Engineer: The target is the NPH3 domain of Arabidopsis thaliana BTB/POZ domain-containing protein At3g49900: LPAGDFNVVADAVQQRFPRHDLLYRIVDAYVKEHDGEMTEEEKVQICNSIDCDKLSPPLLLHAVQNPKMPLRFIVRAMLQEQLN

The starting antibody Fv, with heavy (HC) and light (LC) chains each numbered sequentially, is: VH: QVQLVQSGAEVKKPGASVKVSCKAFGYTFTGYLIHWVRQAPGQGLEWVGWIYPGKGVTNYAQKFQGRVTMTRDTSISTAYMELSRLRSDDTAVYYCARSDIDHLYLDIWGQGTMVTVSS VL: DIQMTQSPSSVSASVGDRVTIACRASESIDSALNWYQQRPGKAPQLLIYAASKLQSGVPSRFSGSGSGTDFTLTINSLQPEDFATYYCQQERSLPLTFGGGTKLEIK

Here is the predicted structure of the unmutated complex.
Amino acid sequence: LPAGDFNVVADAVQQRFPRHDLLYRIVDAYVKEHDGEMTEEEKVQICNSIDCDKLSPPLLLHAVQNPKMPLRFIVRAMLQEQLN
Amino acid sequence: QVQLVQSGAEVKKPGASVKVSCKAFGYTFTGYLIHWVRQAPGQGLEWVGWIYPGKGVTNYAQKFQGRVTMTRDTSISTAYMELSRLRSDDTAVYYCARSDIDHLYLDIWGQGTMVTVSS
Amino acid sequence: DIQMTQSPSSVSASVGDRVTIACRASESIDSALNWYQQRPGKAPQLLIYAASKLQSGVPSRFSGSGSGTDFTLTINSLQPEDFATYYCQQERSLPLTFGGGTKLEIK
């Protein structure tokens, strides 16, 4: 995908959802691609950029059920999901 | 001094409910998780679930889903666990224990509450 | 659910001995393993977290090691107050689960 086309798609997603939805999707894909190659601490570090209160309800539910994410991220997602 | 103090022993009949309390001292009650863990006589430890007192959010082990309710009263820094439809194999010591949100090791434990279910 | 298996179920040892207790997880939990001591009639107490980190106030004769699925708790120079049951617990995923316990008896 050319960088210009990627930037246009990213900008449109970001403007429609000024939340961390795109960031979550990117991190999720990265963690899944590197499954078995990452320590829990490394997963924690890349997940730190994601703010669960900036996730849309569908992605928040996805996060709660995502077994590849660090438990502390899942717990924070649970705390936010029940408020929605 | 950080501590958790639990209510006294309970004797119940099958089919009844029990509500155990856990009062927190010496730390910010709303900033930590309260877990409930039980131990049947002569047996190991079994996780029941947790509550986050700051928001009232709970998570229960599937085995207890539908029979357990965890609540809190932040004005008196007290967590509660209610277990309904009691049966004899619910006889156990019930502990409350604290962890922070990011690290689910149980660093402070209550003294335990014996719940005996007998006909 | 992640199953935690402890071995042995009990062990007898003398004061001054070195004792090793094993804990195995049914799948990788990286270093998300905690150890607790429970003396008879008392609540459990946290000894070790993150597989190898000593909780404040715990004597240095206790140590933990391992990652992935296989973990050990070691007590160097066993003392009379170490008579207790020891439990491992994983915090990789919910529900939190404990090993079945290892009862340490002091001769």
């Amino acid at each position: 995908l050319p960088a210009g086309d990627f930037n246009v798609v990213a900008d449109a997603v970001q403007q429609r959802f000024p939340r961390h939805d795109l960031l979550y999707r990117i991190v999720d894909a990265y963690v899944k691609e590197h499954d078995g190659e990452m320590t829990e601490e490394e997963k924690v570090q890349i997940c730190n950029s994601i703010d669960c209160d900036k996730l849309s309800p569908p992605l928040l539910l996805h996060a709660v059920q995502n077994p590849k994410m660090p438990l502390r991220f899942i717990v924070r997602a649970m705390l936010q999901e029940q408020l929605n | 001094q950080v501590q958790l103090v639990q209510s006294g022993a309970e004797v119940k009949k099958p089919g009844a409910s029990v509500k155990v309390s856990c009062k927190a001292f010496g730390y910010t009650f709303t900033g930590y998780l309260i877990h409930w863990v039980r131990q049947a006589p002569g047996q190991g430890l079994e996780w029941v679930g947790w509550i986050y007192p700051g928001k009232g959010v709970t998570n229960y082990a599937q085995k207890f889903q539908g029979r357990v309710t965890m609540t809190r009263d932040t004005s008196i820094s007290t967590a509660y666990m209610e277990l309904s439809r009691l049966r004899s194999d619910d006889t156990a010591v019930y502990y409350c224990a604290r962890s922070d949100i990011d690290h689910l090791y149980l660093d402070i434990w209550g003294q335990g509450t014996m719940v005996t279910v007998s006909s | 659910d992640i199953q935690m298996t402890q071995s042995p179920s009990s062990v007898s040892a003398s004061v001054g001995d070195r004792v090793t207790i094993a804990c195995r997880a049914s799948e990788s939990i990286d270093s998300a393993l905690n150890w607790y001591q429970q003396r008879p009639g008392k609540a459990p107490q946290l000894l070790i977290y993150a597989a190898s980190k000593l909780q404040s106030g715990v004597p240095s004769r206790f140590s933990g090691s391992g990652s992935g699925t296989d973990f050990t708790l070691t007590i160097n120079s066993l003392q009379p107050e170490d008579f207790a049951t020891y439990y491992c617990q994983q915090e990789r995923s919910l529900p939190l689960t404990f090993g079945g316990g290892t009862k340490l008896e002091i001769k």

Analyst: All structures and binding outcomes here are a model's predictions, not laboratory measurements.

Engineer: Would the antibody bind better or worse after HC T58Y and H103N?

Analyst: Neither, it should be similar, so the parent sequence stays. HC Tyr58 gains a backbone hydrogen bond with target Gln82, and neighbouring HC Val57 reaches target Leu83. HC Asn103 hydrogen-bonds to target Arg72, which histidine only grazes. These extra contacts bring no evident advantage.

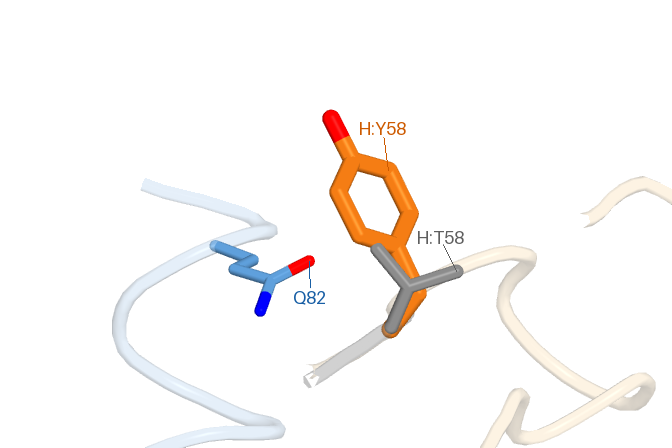
HC T58Y beside target Gln82, with the old side chain gray, the new one orange and target residues blue. In every panel, a dashed line is a polar contact in that particular model; a bond that most other predictions lack is treated as absent in the text.

Engineer: Assess whether HC I101H and H103F with LC D30S damage binding.

Analyst: They do; predicted binding suffers. In CDR-H3, HC His101 still meets target Leu79, and HC Phe103 rests against target Arg72. LC Ser30 touches target Glu40 but lacks aspartate's hydrogen bond to its backbone. That loss, or polar histidine replacing isoleucine against a leucine, may be the cost.

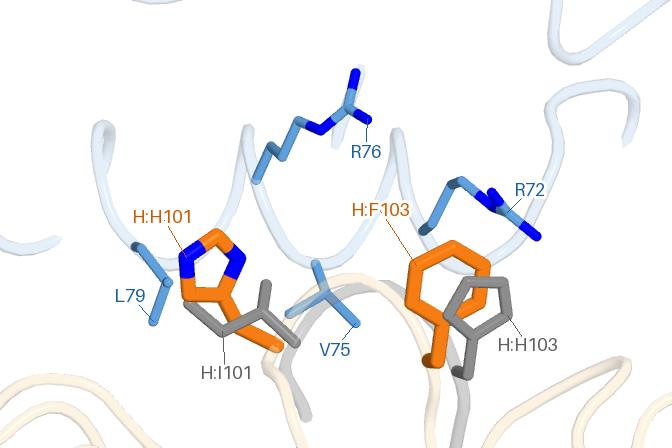
HC I101H and H103F with target Arg72, Val75, Arg76 and Leu79.

Engineer: What's the effect of HC W50I, N59L and D102Q?

Analyst: Negative, and strongly so in the prediction. In the parent sequence, HC Trp50 covers target Met78 and Leu79, HC Asn59 meets that methionine, and HC Asp102 forms a salt bridge with target Arg76. The variant cannot be placed reliably. Removing the large ring or the charge could each be responsible.

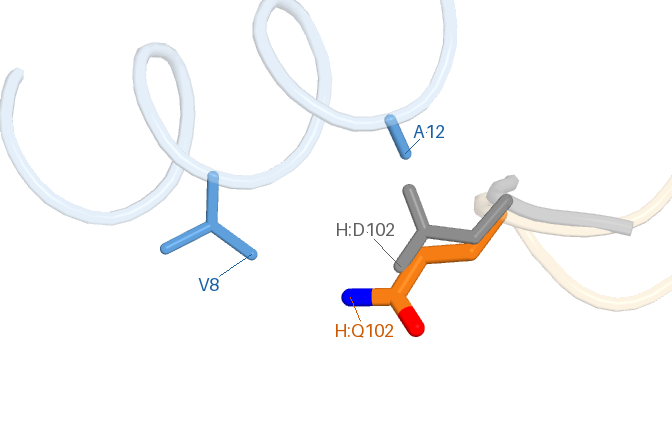
HC D102Q with target Val8 and Ala12, the parent overlaid on the variant's pose.

Engineer: Would binding be better or worse after LC D30S and L94Y?

Analyst: Far worse, the model predicts. LC Leu94, in CDR-L3, normally lies against target Leu71 and Met78, where a bulkier, more polar tyrosine may fit poorly. The hydrogen-bonding LC Asp30 goes too, and no trustworthy pose emerges to show the new contacts.

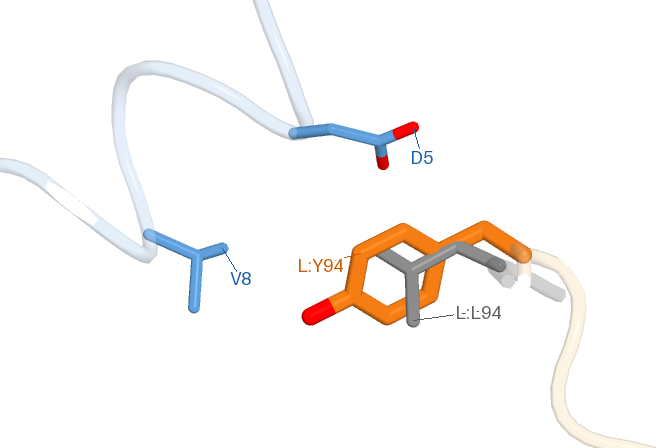
LC L94Y with target Asp5 and Val8, the parent overlaid on the variant's pose.

Engineer: Assess whether HC H103Y with LC S93V and L94F damages binding.

Analyst: It does; binding is expected to weaken. HC Tyr103 leans on and hydrogen-bonds to target Arg72, LC Val93 brushes target Pro67 as well as Leu71, and LC Phe94 adds target Val75. LC Asp30 gains a salt bridge with target Lys43, and LC Arg92 engages target Lys68. Only HC Ile101's contact with target Leu79 disappears, so the contacts explain the decline poorly.

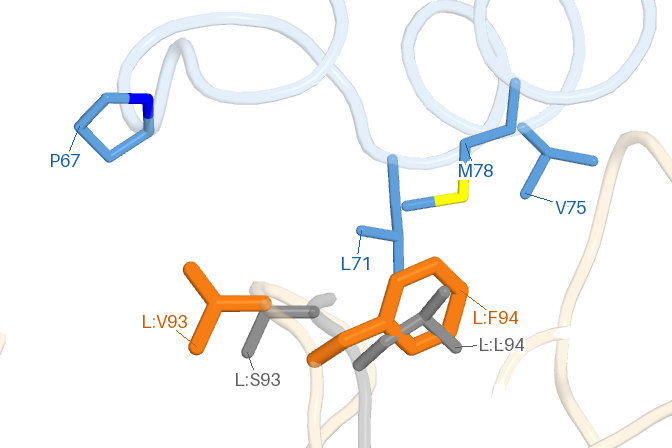
LC L94F and S93V with target Pro67, Leu71, Val75 and Met78.

Engineer: What's the effect of HC D100N and L104F?

Analyst: Positive, by prediction, and this becomes the parent sequence. HC Leu104 reaches only target Val75, whereas phenylalanine spans target Leu71, Arg72 and Val75. A broad ring plausibly buries more of this largely nonpolar helix face. HC position 100 has no stable contact either way, but removing its charge may contribute.

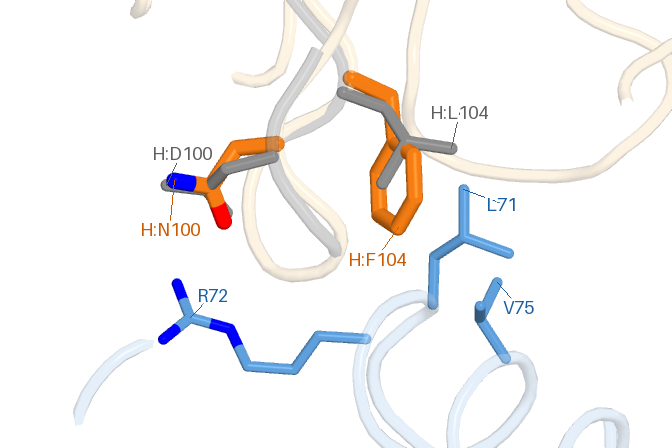
HC L104F and D100N with target Leu71, Arg72 and Val75.

Engineer: Would it bind better or worse after LC S93V, L94F and L96I?

Analyst: Worse, according to the model. LC position 93 still skims target Leu71, while LC position 96 stops doing so. LC Phe94 keeps target Leu71 but trades Met78 for Val75. HC Lys55 and Val57 gain backbone hydrogen bonds near the target's end, yet HC Trp50 loses target Val75 and Leu79, and LC Arg92 loses target Pro67. The larger ring may shift the antibody out of register.

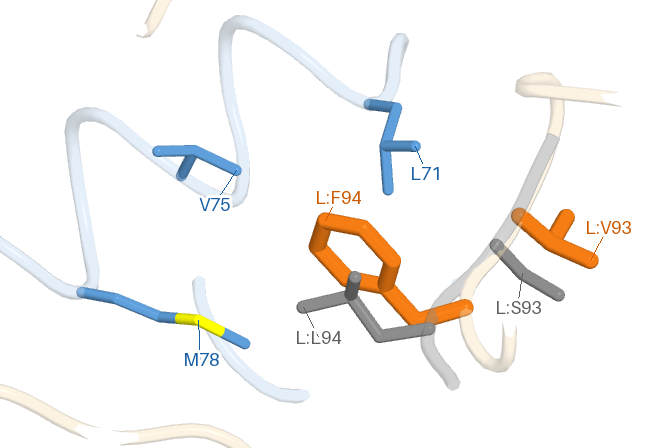
LC L94F and S93V with target Leu71, Val75 and Met78.

Engineer: Assess whether LC R92E and L94W damage binding.

Analyst: They do; predicted binding suffers badly, with no dependable pose. LC Arg92 donates a hydrogen bond to the backbone of target Pro67. Glutamate cannot, and it might repel target Glu40. Tryptophan may also crowd the space LC Leu94 occupies by target Leu71 and Met78.

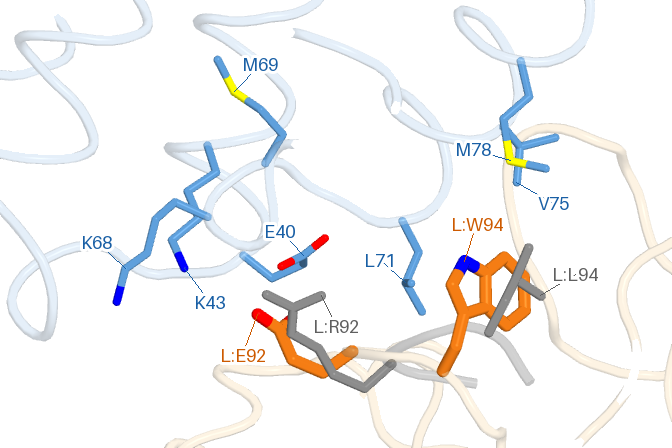
LC R92E and L94W with target Glu40, Lys43, Lys68, Met69, Leu71, Val75 and Met78.

Engineer: What's the effect of HC S99T and H103F with LC S31N, briefly?

Analyst: Slightly positive in the prediction, so all three carry forward. HC Phe103 turns histidine's glancing touch into packing against target Arg72, and aromatic rings often pair well with arginine. The other two positions have no lasting contact before or after. The ring is a plausible contributor, although it also appears in an earlier variant that fares worse.

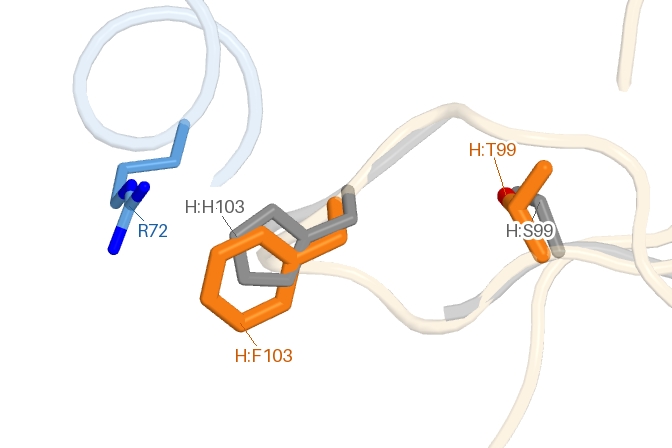
HC H103F and S99T with target Arg72.

Engineer: Would binding be better or worse after HC K55N and LC R92L?

Analyst: Much worse, as modelled. In the parent sequence, HC Lys55 lies against target Leu83, while LC Arg92 forms a salt bridge with target Glu40 and hydrogen-bonds to the target backbone at Pro67 and Met69. Leucine's side chain can make none of those polar links, and asparagine has less reach than lysine. Either could matter, but the variant's placement is too uncertain to tell.

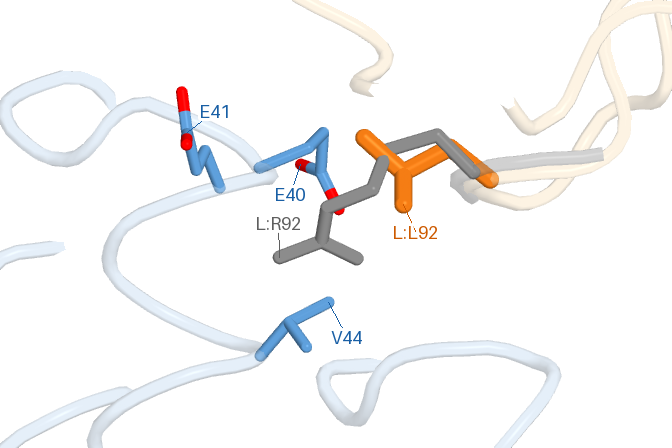
LC R92L with target Glu40, Glu41 and Val44, the parent overlaid on the variant's pose.

Engineer: Assess whether HC W50L, K55S and F104T damage binding.

Analyst: They do; computed binding falls sharply, and no convincing complex forms. HC Trp50, Lys55 and Phe104 together cover the target helix from Leu71 to Leu83. Shrinking all three probably leaves much of that hydrophobic surface exposed.

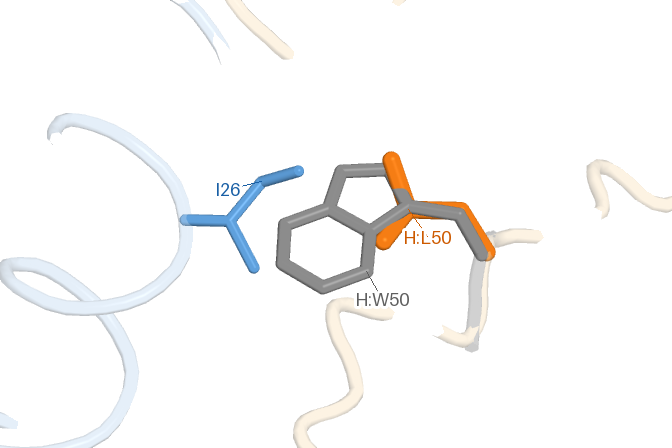
HC W50L with target Ile26, the parent overlaid on the variant's pose.

Engineer: What's the effect of HC G31D and L106F with LC K53N?

Analyst: Neutral, the model suggests, so the parent sequence stays. None of these positions holds a target contact before or after. HC Trp50 slips off target Met78 and HC Ile101 off target Leu79, apparently at little cost.

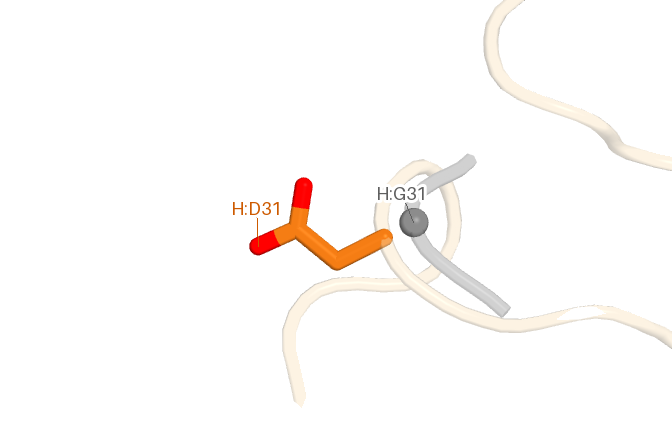
HC G31D, with no target residue near enough to draw.

Engineer: Would it bind better or worse after HC I101Y with LC D30H and E91L?

Analyst: Far worse, by prediction. In the parent sequence, HC Ile101 meets target Leu79, LC Asp30 hydrogen-bonds to the backbone of target Glu40, and LC Glu91 grazes target Leu71. The new contacts cannot be assigned with confidence. Tyrosine's bulk or the loss of either acidic side chain might be the cause.

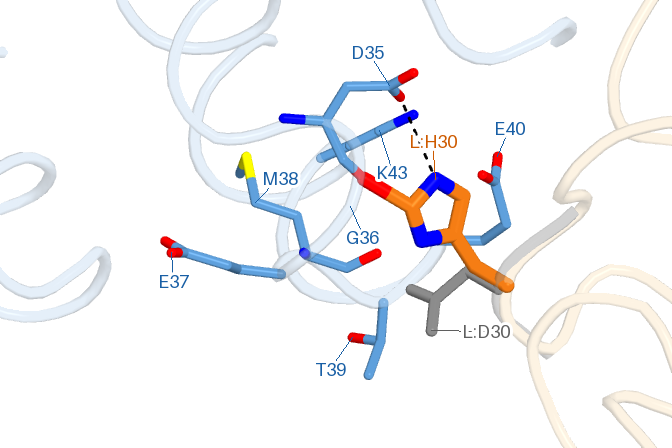
LC D30H with target Asp35 through Glu40 and Lys43, the parent overlaid on the variant's pose.

Engineer: Assess whether HC F29S and G31D with LC A32L damage binding.

Analyst: They don't; predicted binding improves slightly, and this becomes the parent sequence. LC Leu32 reaches target Glu40, with which the shorter alanine has no steady contact. Both CDR-H1 positions stay off the interface, and HC Ile101 loses target Leu79. The added packing may explain the gain, though no variant isolates it.

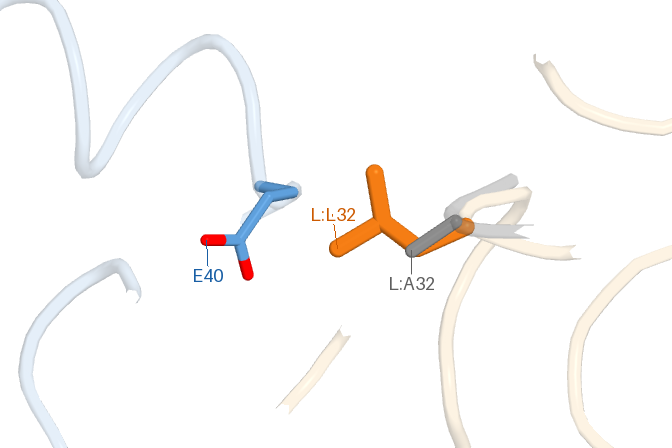
LC A32L with target Glu40.

Engineer: Which design is best overall?

Analyst: That last variant, carrying HC F29S, G31D, S99T, D100N, H103F and L104F with LC S31N and A32L. It is predicted to bind far better than the start, with moderate confidence in the interface. Its sequence is: VH: QVQLVQSGAEVKKPGASVKVSCKAFGYTSTDYLIHWVRQAPGQGLEWVGWIYPGKGVTNYAQKFQGRVTMTRDTSISTAYMELSRLRSDDTAVYYCARTNIDFFYLDIWGQGTMVTVSS VL: DIQMTQSPSSVSASVGDRVTIACRASESIDNLLNWYQQRPGKAPQLLIYAASKLQSGVPSRFSGSGSGTDFTLTINSLQPEDFATYYCQQERSLPLTFGGGTKLEIK

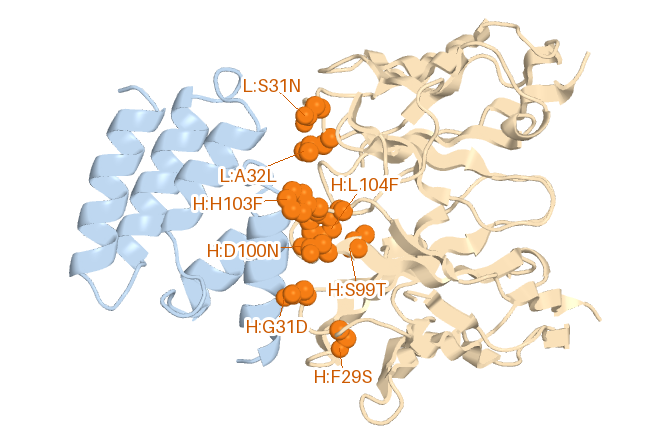
The whole final complex, with the target pale blue, the antibody pale orange and side chains that differ from the start as orange spheres.

Engineer: What does this target want from a binder?

Analyst: The predictions favor broad hydrophobic cover along its helix: HC Trp50 over target Val75, Met78 and Leu79, HC Phe104 over target Leu71, Arg72 and Val75, and HC Phe103 beside that arginine. A moderately sized LC Leu94 suits target Leu71 and Met78, while HC Tyr52, Lys55, Val57 and Asn59 line the helix's far end.

They also favor keeping the polar anchors: acidic HC Asp102 against target Arg76, and basic LC Arg92 against target Glu40 and the backbone of target Pro67 and Met69. LC Asp30 and Leu32 add contacts to the same glutamate.

The changes come in groups, so individual blame is uncertain. Still, the predictions argue against aromatic rings at LC 94, smaller side chains at HC 50 or 104, and replacing LC Asp30, LC Arg92 or HC Asp102.